Engineer: What surface of the target does the binder cover? The target is a flagellar brake protein from Lautropia, possibly just one domain of it.

Target sequence: MNMPSPSTGTHHGRVPGFLPMSLADGLDQFRVTGTMAVRAMLRELQNAREHVVLYSADDDALHLVTRIEGLEAQDFRLTMAGSEADIEALMEAGPLTLVGMTGAVKIQLTVSALSLRDDGHNSQLIAAIPDHGWRIQRRDAFRVTPPEGDGATVVVRMPQQKEARGRLHDLSAGGLCFYWQASQGALQVGQTLPHSRIERVRAPALPCDLKIIRIGAPDGNGEQLVSCRFEALPEAIARRVQVYVMDVERRVRAVRND

Starting binder sequence: MDRDDERIEFFQEAFRVARSYSRRLEGSDDDGERERLKEEFLRELLSFLRKYDREFGDDDDFRERRIFLEFMQNLFQDVFQ

In silico complex, binder last:
């Protein structure tokens, strides 16, 4: 953690998932002002049916996972969740932090107070819509490098039905990077590579469509690093990619710990 | 509804587990211990993925399953940041 900053100046620290971002982490650069803008962010979370986490800043054991249930003129409603004791504690805690995710965006708000409203059939959690918040663009998903034993290889379809191959360099839930021998054919940034797949020894292939976002300079052997994002992975494949990423990391750590 | 309540409780439990590992990692000075904690957490996440399939896999549509996968990815990122 206290390593000297790289001279490249890239702060490669990932924006936390559900953990709140602090001012020390540069939160202020993502500030969004205006109740209408905050309302739009809450609507994004509601429409996506995303879960949100509420925190007490002073007691990090006090938290609640819930959803945006509805928006009113000055207030928003949260799905009733958690124990009566937790809800009572949150209502007494004063300002809370709300964090939610939608796609590559993290939304963070300060909620001044949480209250209960009874409509005759259900209790509802109610909070005032803040007049500012933070819309944080997350730049990087966690990347892993599969061990050589996996034989992980990207296979792409070239013109004239030719298949070409490159070793996988790294993989994340959002994309991959692979080695490309330039003599196999020219690739260009923005190009799509439909009907590609990730092959692995003794495992089913992971079919995917790719879009090239960066191509590195060729090295002394004529190889280039080609960075891609996944195009609209089907849910089943997205799950398999996520599981593979987690399993690779688990296996790499298990070797280190022996 | 009862099913939505069960899902929120499942997400709450997964979040609680991730928070526990994050705190333990922050409190550890030992590189070996930190590595072992991360390995244990990965096992917990993989277990939650299997448990989700067992509990909700037949009932949830692709949108709900994607929401769950994204939630788990964010928990992974919190611990492995």
């Amino acid at each position: 953690m206290n390593m000297p900053s790289p001279s490249t100046g890239t702060h490669h620290g990932r924006v936390p998932g559900f953990l709140p971002m602090s001012l020390a982490d540069g939160l202020d650069q993502f500030r969004v002002t205006g109740t209408m803008a905050v309302r739009a962010m809450l609507r994004e979370l509601q429409n996506a049916r995303e879960h949100v986490v509420l925190y007490s800043a002073d007691d990090d054991a006090l938290h609640l996972v819930t959803r945006i249930e509805g928006l009113e003129a000055q207030d928003f409603r949260l799905t009733m969740a958690g124990s009566e004791a937790d809800i009572e504690a949150l209502m007494e805690a004063g300002p809370l932090t709300l964090v939610g995710m939608t796609g590559a965006v993290k939304i963070q708000l300060t909620v001044s107070a949480l209250s209960l409203r009874d409509d005759g059939h259900n209790s509802q959690l109610i909070a005032a819509i803040p007049d500012h918040g933070w819309r944080i663009q997350r730049r990087d998903a966690f990347r892993v490098t599969p061990p050589e034993g996996d034989g992980a290889t990207v296979v792409v379809r070239m013109p004239q039905q030719k298949e070409a191959r490159g070793r996988l360099h790294d993989l994340s839930a959002g994309g991959l990077c692979f080695y490309w021998q330039a003599s196999q054919g020219a690739l260009q940034v923005g190009q799509t590579l439909p009907h590609s797949r990730i092959e692995r020894v003794r495992a089913p292939a992971l079919p995917c469509d790719l879009k090239i976002i960066r191509i590195g300079a060729p090295d002394g052997n004529g190889e280039q690093l080609v960075s891609c994002r996944f195009e609209a992975l089907p849910e089943a494949i997205a799950r398999r990619v996520q599981v593979y990423v987690m399993d690779v990391e688990r296996r790499v750590r298990a070797v280190r710990n022996d | 509804m009862d099913r939505d309540d069960e899902r929120i409780e499942f997400f709450q439990e997964a979040f609680r587990v991730a928070r526990s590992y994050s705190r333990r990692l922050e409190g550890s000075d030992d590189d070996g211990e930190r590595e072992r904690l991360k390995e244990e957490f990965l096992r917990e996440l993989l277990s939650f993925l299997r448990k989700y399939d067992r509990e909700f896999g037949d009932d949830d549509d692709f949108r709900e399953r994607r929401i769950f996968l994204e939630f788990m990815q964010n928990l992974f990122q919190d611990v492995f940041q």

Analyst: The binder's three helices cover the target's loop around Phe18, strands bearing His51 and Val65, and a helical stretch from Glu235 to Asn257, where hydrophobic side chains sit among arginines. All structures and outcomes here are computed predictions, not measurements.

Engineer: The first trial pairs p.Phe76Ile and p.Asp78Leu in the binder's third helix. Is that predicted to strengthen or weaken binding?

Analyst: Neither; predicted binding stays about the same. Ile76 keeps the target's Phe142 and Met246 but loses Val245. Leu78 still touches target Leu19 but cannot make the aspartate's hydrogen bonds to the Gly17 and Phe18 backbone. New packing by binder Leu49 may compensate. The starting design remains the incumbent, the best so far.

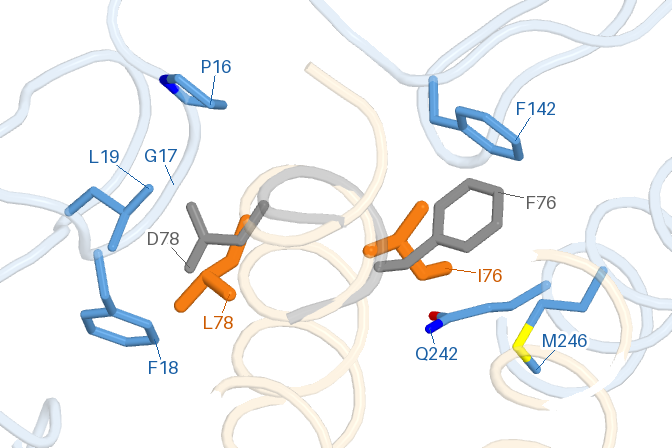
Replacements p.Phe76Ile and p.Asp78Leu near target Phe18, Leu19, Phe142 and Met246, with old side chains gray, new ones orange and target residues blue. In every panel, a dashed line is a polar contact in that particular model; some don't hold up in repeat predictions, and the text doesn't count them.

Engineer: Does p.Phe15Tyr with p.Asn74Asp damage binding?

Analyst: It does; predicted binding suffers greatly. In the first helix, Tyr15 gains a hydrogen bond to target Tyr55 but loses Phe18. Asp74 turns a hydrogen bond with target Arg138 into a salt bridge and loses Gly17. Burying a hydroxyl or a charge among hydrophobic residues may cost more than these bonds repay, though either replacement could be responsible.

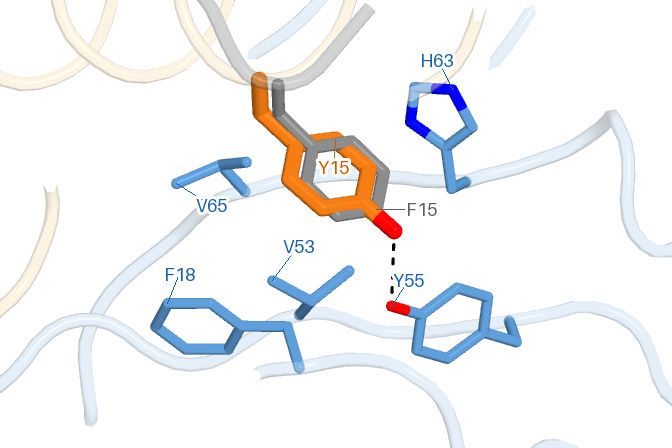
Replacement p.Phe15Tyr among target Phe18, Val53, Tyr55, His63 and Val65.

Engineer: How would binding shift if the binder took on p.Leu69Lys?

Analyst: It is predicted to weaken. Leu69, in the third helix, rests against target Arg239 and Gln242, whereas lysine finds no stable partner. The binder shifts, and its contacts from Glu35 and Lys38 to target Arg253 go too. A positive charge probably suits this spot beside an arginine poorly.

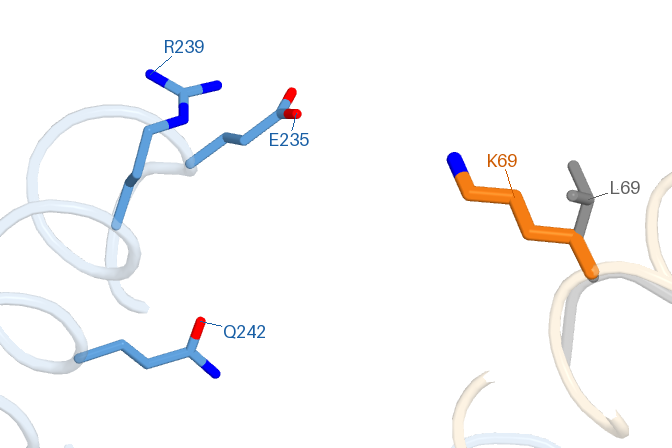
Replacement p.Leu69Lys near target Glu235, Arg239 and Gln242.

Engineer: Should p.Glu39Pro be considered a downgrade from the incumbent?

Analyst: No, essentially a lateral move in the prediction. This second-helix position trades contact with target Ala254 for Asn257. Proline often disrupts helices, and some third-helix contacts do slip, so the contacts don't explain the tolerance. The incumbent stays.

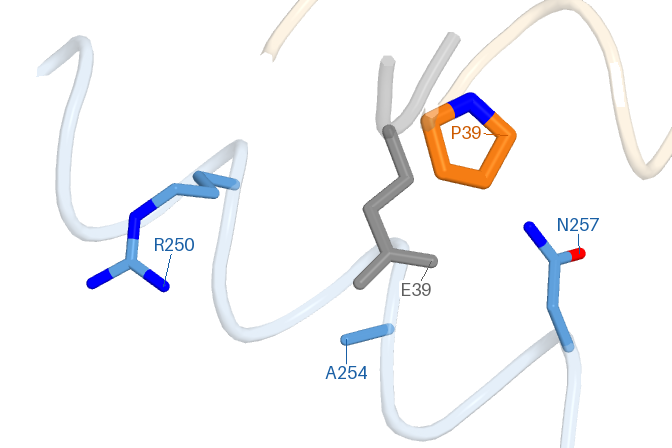
Replacement p.Glu39Pro near target Arg250, Ala254 and Asn257.

Engineer: Would p.Arg50Thr, p.Phe71Leu, p.Gln73Met and p.Asp78Glu together be a gain or a loss?

Analyst: A large predicted loss. The binder's Arg50 and Gln73 only graze the target in the incumbent, while Phe71 lies against target Phe18 and His51, and Asp78 bonds to the loop backbone. The variant cannot be placed reliably on the target, so its contacts are unknown and no single replacement can be blamed.

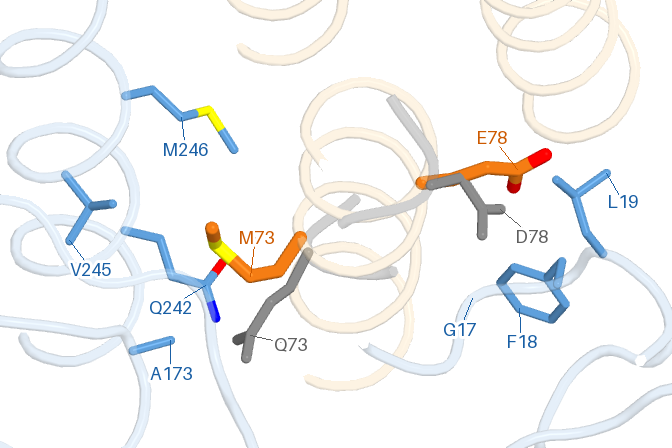
Replacements p.Asp78Glu and p.Gln73Met with target Gly17, Phe18, Leu19, Ala173 and Gln242.

Engineer: Is p.Leu46Met predicted to strengthen or weaken binding?

Analyst: Predicted to strengthen it. In the second helix, Leu46 touches target Met246, while Met46 reaches Val243. The longer, flexible side chain plausibly fits this hydrophobic stretch better. Binder Gln77 also gains a hydrogen bond to the backbone of target Asp140. This becomes the incumbent.

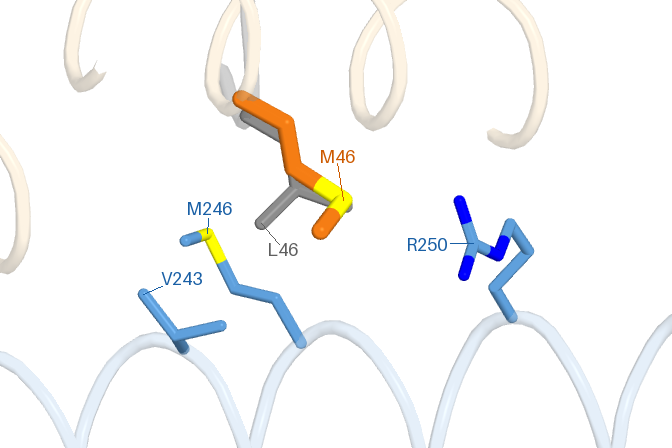
Replacement p.Leu46Met beside target Val243, Met246 and Arg250.

Engineer: Assess whether p.Phe11Pro, p.Arg16Trp, p.Leu42Phe and p.Phe62Leu damage binding.

Analyst: They do; predicted binding suffers. Pro11 and Leu62 keep their target partners, His51 and Glu235, and Trp16 settles onto the target's His63, which arginine only brushes. Phe42 trades target Glu249 for Asp247, and the binder's Glu35 and Lys38 lose contacts with target Arg253. Bulk at 42 or proline within the first helix might be responsible.

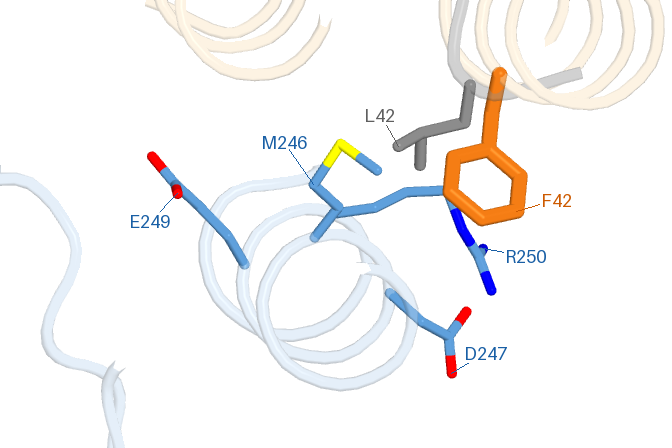
Replacement p.Leu42Phe among target Met246, Asp247, Glu249 and Arg250.

Engineer: How would binding shift with p.Arg16Ser alone?

Analyst: It would probably not shift, by this prediction. Serine forms a hydrogen bond to target His63 where arginine has only a glancing contact. A bond at the edge may be worth little because water offers the same. The incumbent is unchanged.

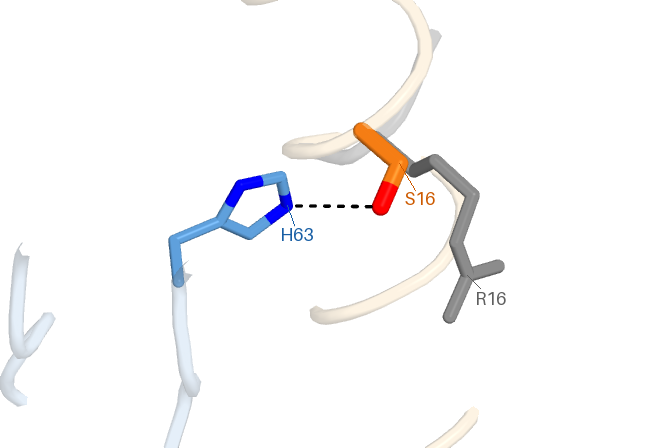
Replacement p.Arg16Ser next to target His63.

Engineer: Is p.Leu69Phe with p.Phe71Tyr a downgrade?

Analyst: Yes, a large predicted downgrade. Leu69 lies against target Glu235, Ala238 and Arg239, but Phe69 keeps only Arg239. Phe71 touches target Phe18, His51 and Val65, but Tyr71 keeps only Phe18. Both side chains grow yet touch less, suggesting that at least one site lacks room.

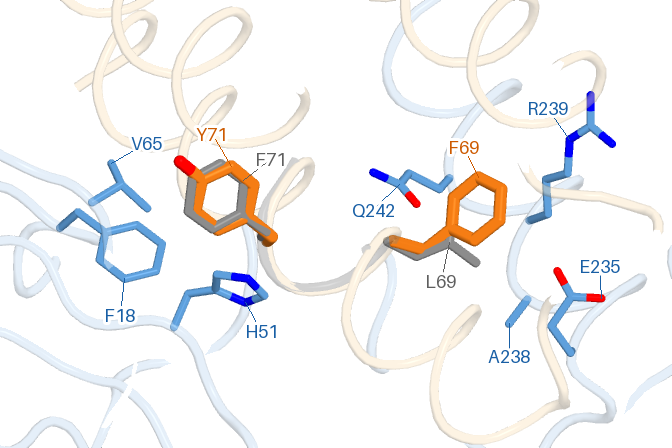
Replacements p.Leu69Phe and p.Phe71Tyr near target Phe18, His51, Val65, Ala238 and Arg239.

Engineer: Would p.Gln73Pro be a gain or a loss?

Analyst: A large loss, as modelled. Proline keeps glutamine's contact with target Ala173 and adds Gln242, but binder Leu69 loses target Ala238 and binder Phe71 loses target His51. Proline has no backbone amide hydrogen, so it probably distorts the middle of the third helix and displaces its neighbours.

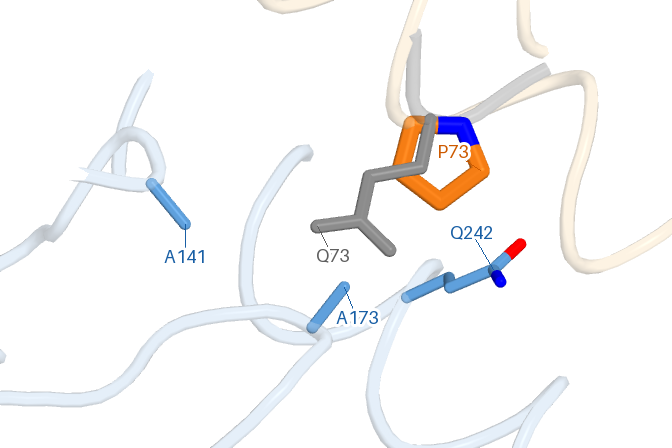
Replacement p.Gln73Pro near target Ala141, Ala173 and Gln242.

Engineer: Are p.Phe11Met, p.Lys38Phe, p.Arg43Asp and p.Phe62Glu together predicted to strengthen or weaken binding?

Analyst: Predicted to strengthen it. Met11 keeps the contact with target His51. Phe38 lies against target Arg253 without lysine's like charge. Asp43 forms a salt bridge with target Arg250, where arginine has no steady partner. Glu62 stays against target Glu235 and adds a hydrogen bond to its backbone. Removing positive charge opposite the arginines is a plausible reason, though no replacement is isolated. All four enter the incumbent.

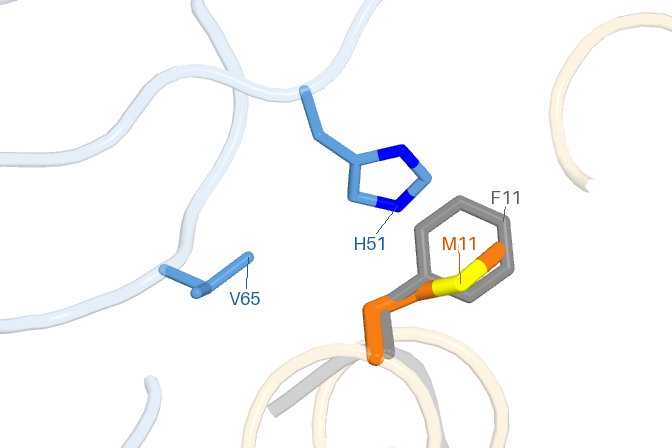
Replacement p.Phe11Met beside target His51 and Val65.

Engineer: Do p.Glu39Met and p.Met72Gln damage binding?

Analyst: They don't; predicted binding improves. Glu39's hydrogen bonds to target Ala254 and Asn257 give way to methionine lying against Arg253 and Ala254. In the third helix, Met72 has no stable target contact and Gln72 just skims target Met246. Packing along the arginine's hydrocarbon stem may help, but the credit belongs to the pair, and both are carried forward.

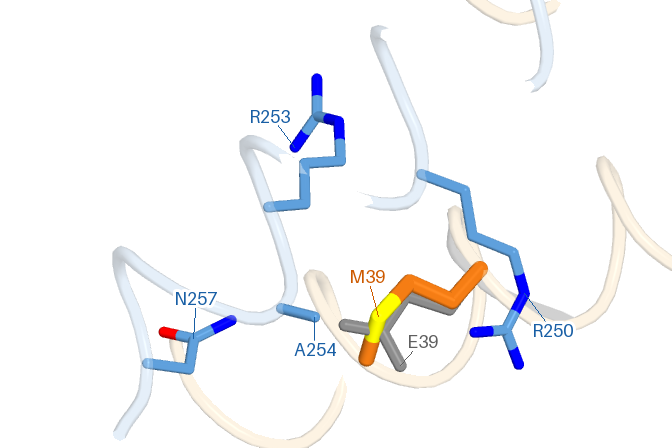
Replacement p.Glu39Met near target Arg250, Arg253, Ala254 and Asn257.

Engineer: How would binding shift with p.Glu35Ala and p.Leu75Phe?

Analyst: It is predicted to weaken sharply. Glu35, in the second helix, forms salt bridges with target Arg253 and Arg256, and alanine has no lasting contact. Position 75 touches target Phe18 before and after, while binder Asn74 loses target Gly17. The missing salt bridges are the likelier cause, but crowding by the new ring remains possible.

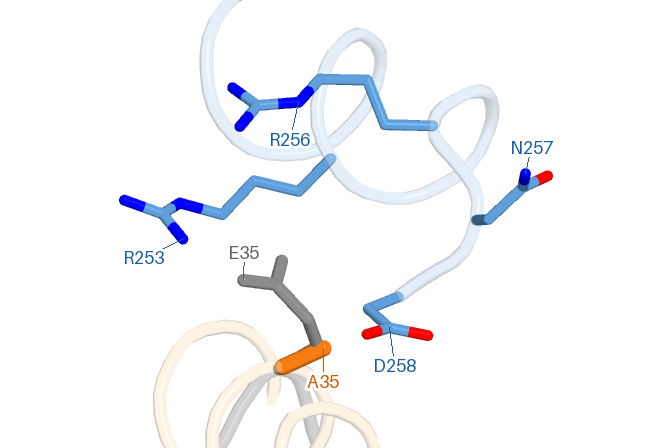
Replacement p.Glu35Ala facing target Arg253, Arg256 and Asn257.

Engineer: Is the combination of p.Arg23Lys, p.Arg65Ser, p.Asn74His and p.Phe80Ala a downgrade?

Analyst: Yes, a large predicted downgrade, with the binder sitting differently. Lys23 and His74 have no steady partners, losing target Ala61 and the site around Phe18 and Arg138, respectively. Ser65 gives up the salt bridge to target Glu235 and meets Arg139. Ala80 meets target Ala37, far from phenylalanine's partners Phe142, Glu249 and Arg253. Shortening side chains at both ends of the third helix may remove its anchors.

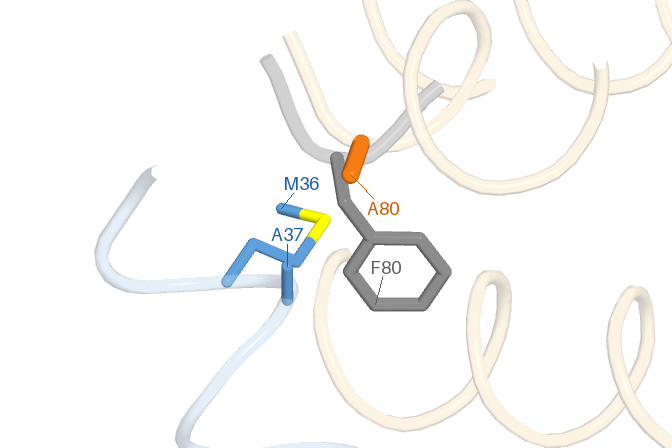
Replacement p.Phe80Ala near target Met36 and Ala37, with the old binder laid onto the new pose.

Engineer: Would p.Phe71Met be a gain or a loss?

Analyst: Neither one, in the prediction. Methionine keeps target Phe18 while letting go of His51 and Val65, so an aromatic ring seems dispensable. Tyr71 loses the same contacts, so their loss alone probably doesn't explain that earlier result. The incumbent keeps phenylalanine.

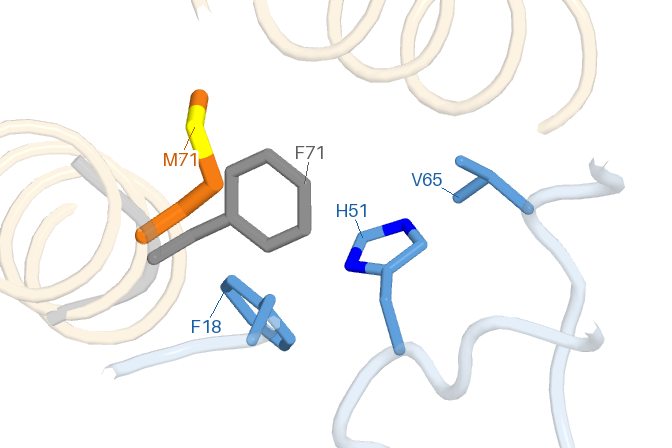
Replacement p.Phe71Met beside target Phe18, His51 and Val65.

Engineer: Are p.Gln12Asn, p.Phe15Val, p.Glu35Asp and p.Gln77Glu predicted to strengthen or weaken binding?

Analyst: Neither; predicted binding stays about the same, and the incumbent stands. Asn12 preserves the hydrogen bond to the target's Val65 backbone. Val15 loses target Phe18 and Val65 but keeps Val53, Tyr55 and His63. Asp35 retains the salt bridges to target Arg253 and Arg256, suggesting that charge matters more than length. Glu77 keeps the bond to the target's Phe142 backbone and adds a salt bridge to Arg138.

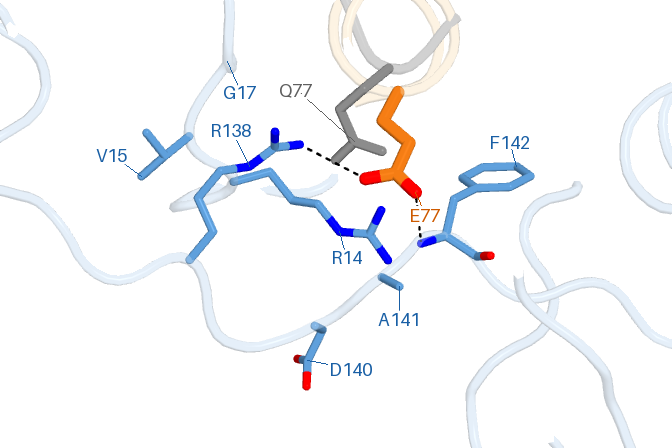
Replacement p.Gln77Glu near target Arg138, Asp140, Ala141 and Phe142.

Engineer: Assess whether p.Arg63Ile with p.Gln77Met damages binding.

Analyst: It does; predicted binding suffers badly. Ile63 still touches target Arg49 and removes a like-charge pairing, but loses the hydrogen bond to the Asn47 backbone. Met77 rests on target Ala141 and loses the bond to the Phe142 backbone. These third-helix sites may need polar side chains, although the two effects cannot be separated.

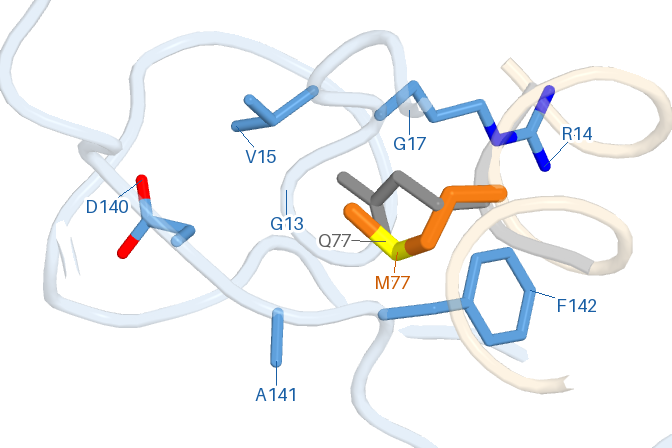
Replacement p.Gln77Met near target Asp140, Ala141 and Phe142.

Engineer: How would binding shift with p.Arg23Lys, p.Met39Val, p.Asn74His and p.Gln77Glu?

Analyst: It would probably not shift, as modelled, so none is kept. Lys23 trades target Ala61 for a salt bridge with Asp60, and Val39 keeps target Arg253 while swapping Ala254 for Arg250. His74 retains target Phe18, Met101 and Arg138. Glu77 exchanges its backbone bond for a salt bridge to target Arg138. Since Lys23 and His74 are tolerated here, suspicion for the earlier change of pose falls more on p.Arg65Ser and p.Phe80Ala.

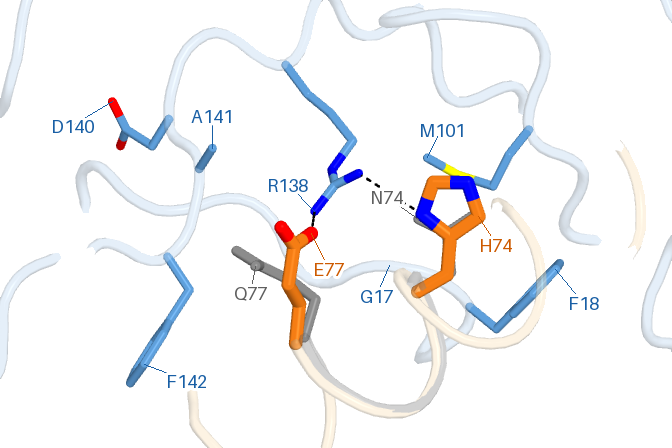
Replacements p.Asn74His and p.Gln77Glu near target Phe18, Met101, Arg138 and Phe142.

Engineer: Which design comes out best overall?

Analyst: The incumbent carrying p.Phe11Met, p.Lys38Phe, p.Glu39Met, p.Arg43Asp, p.Leu46Met, p.Phe62Glu and p.Met72Gln. It is predicted to bind far better than the start, and its interface is modelled with confidence.

Final binder sequence: MDRDDERIEFMQEAFRVARSYSRRLEGSDDDGERERLFMEFLDELMSFLRKYDREFGDDDDERERRIFLEFQQNLFQDVFQ

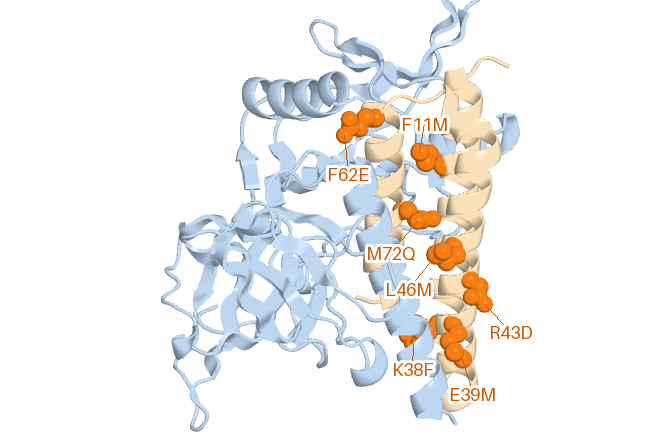
The whole final complex, with the target pale blue, the binder pale orange and side chains that differ from the start as orange spheres.

Engineer: What does this target want from a binder?

Analyst: Along the target's arginine-rich helix, the predictions favor acidic residues at binder positions 35 and 43, hydrophobic ones at 38, 39 and 42, and methionine at 46 against Val243 and Met246. Around the target's Phe18 and neighbouring strands, they favor nonpolar side chains at binder positions 15 and 71, with some freedom in size. In the binder's third helix, they favor keeping Leu69, Arg65 and Phe80, with polar groups at 63, 74 and 77 to meet the target's backbone and Arg138.

The predictions disfavor lysine at binder position 69 and proline at 73. Less certainly, because these come in combinations, they disfavor tyrosine at 15 or 71, larger rings at 42, 69 or 75, aspartate at 74, and stripping the charge from 35.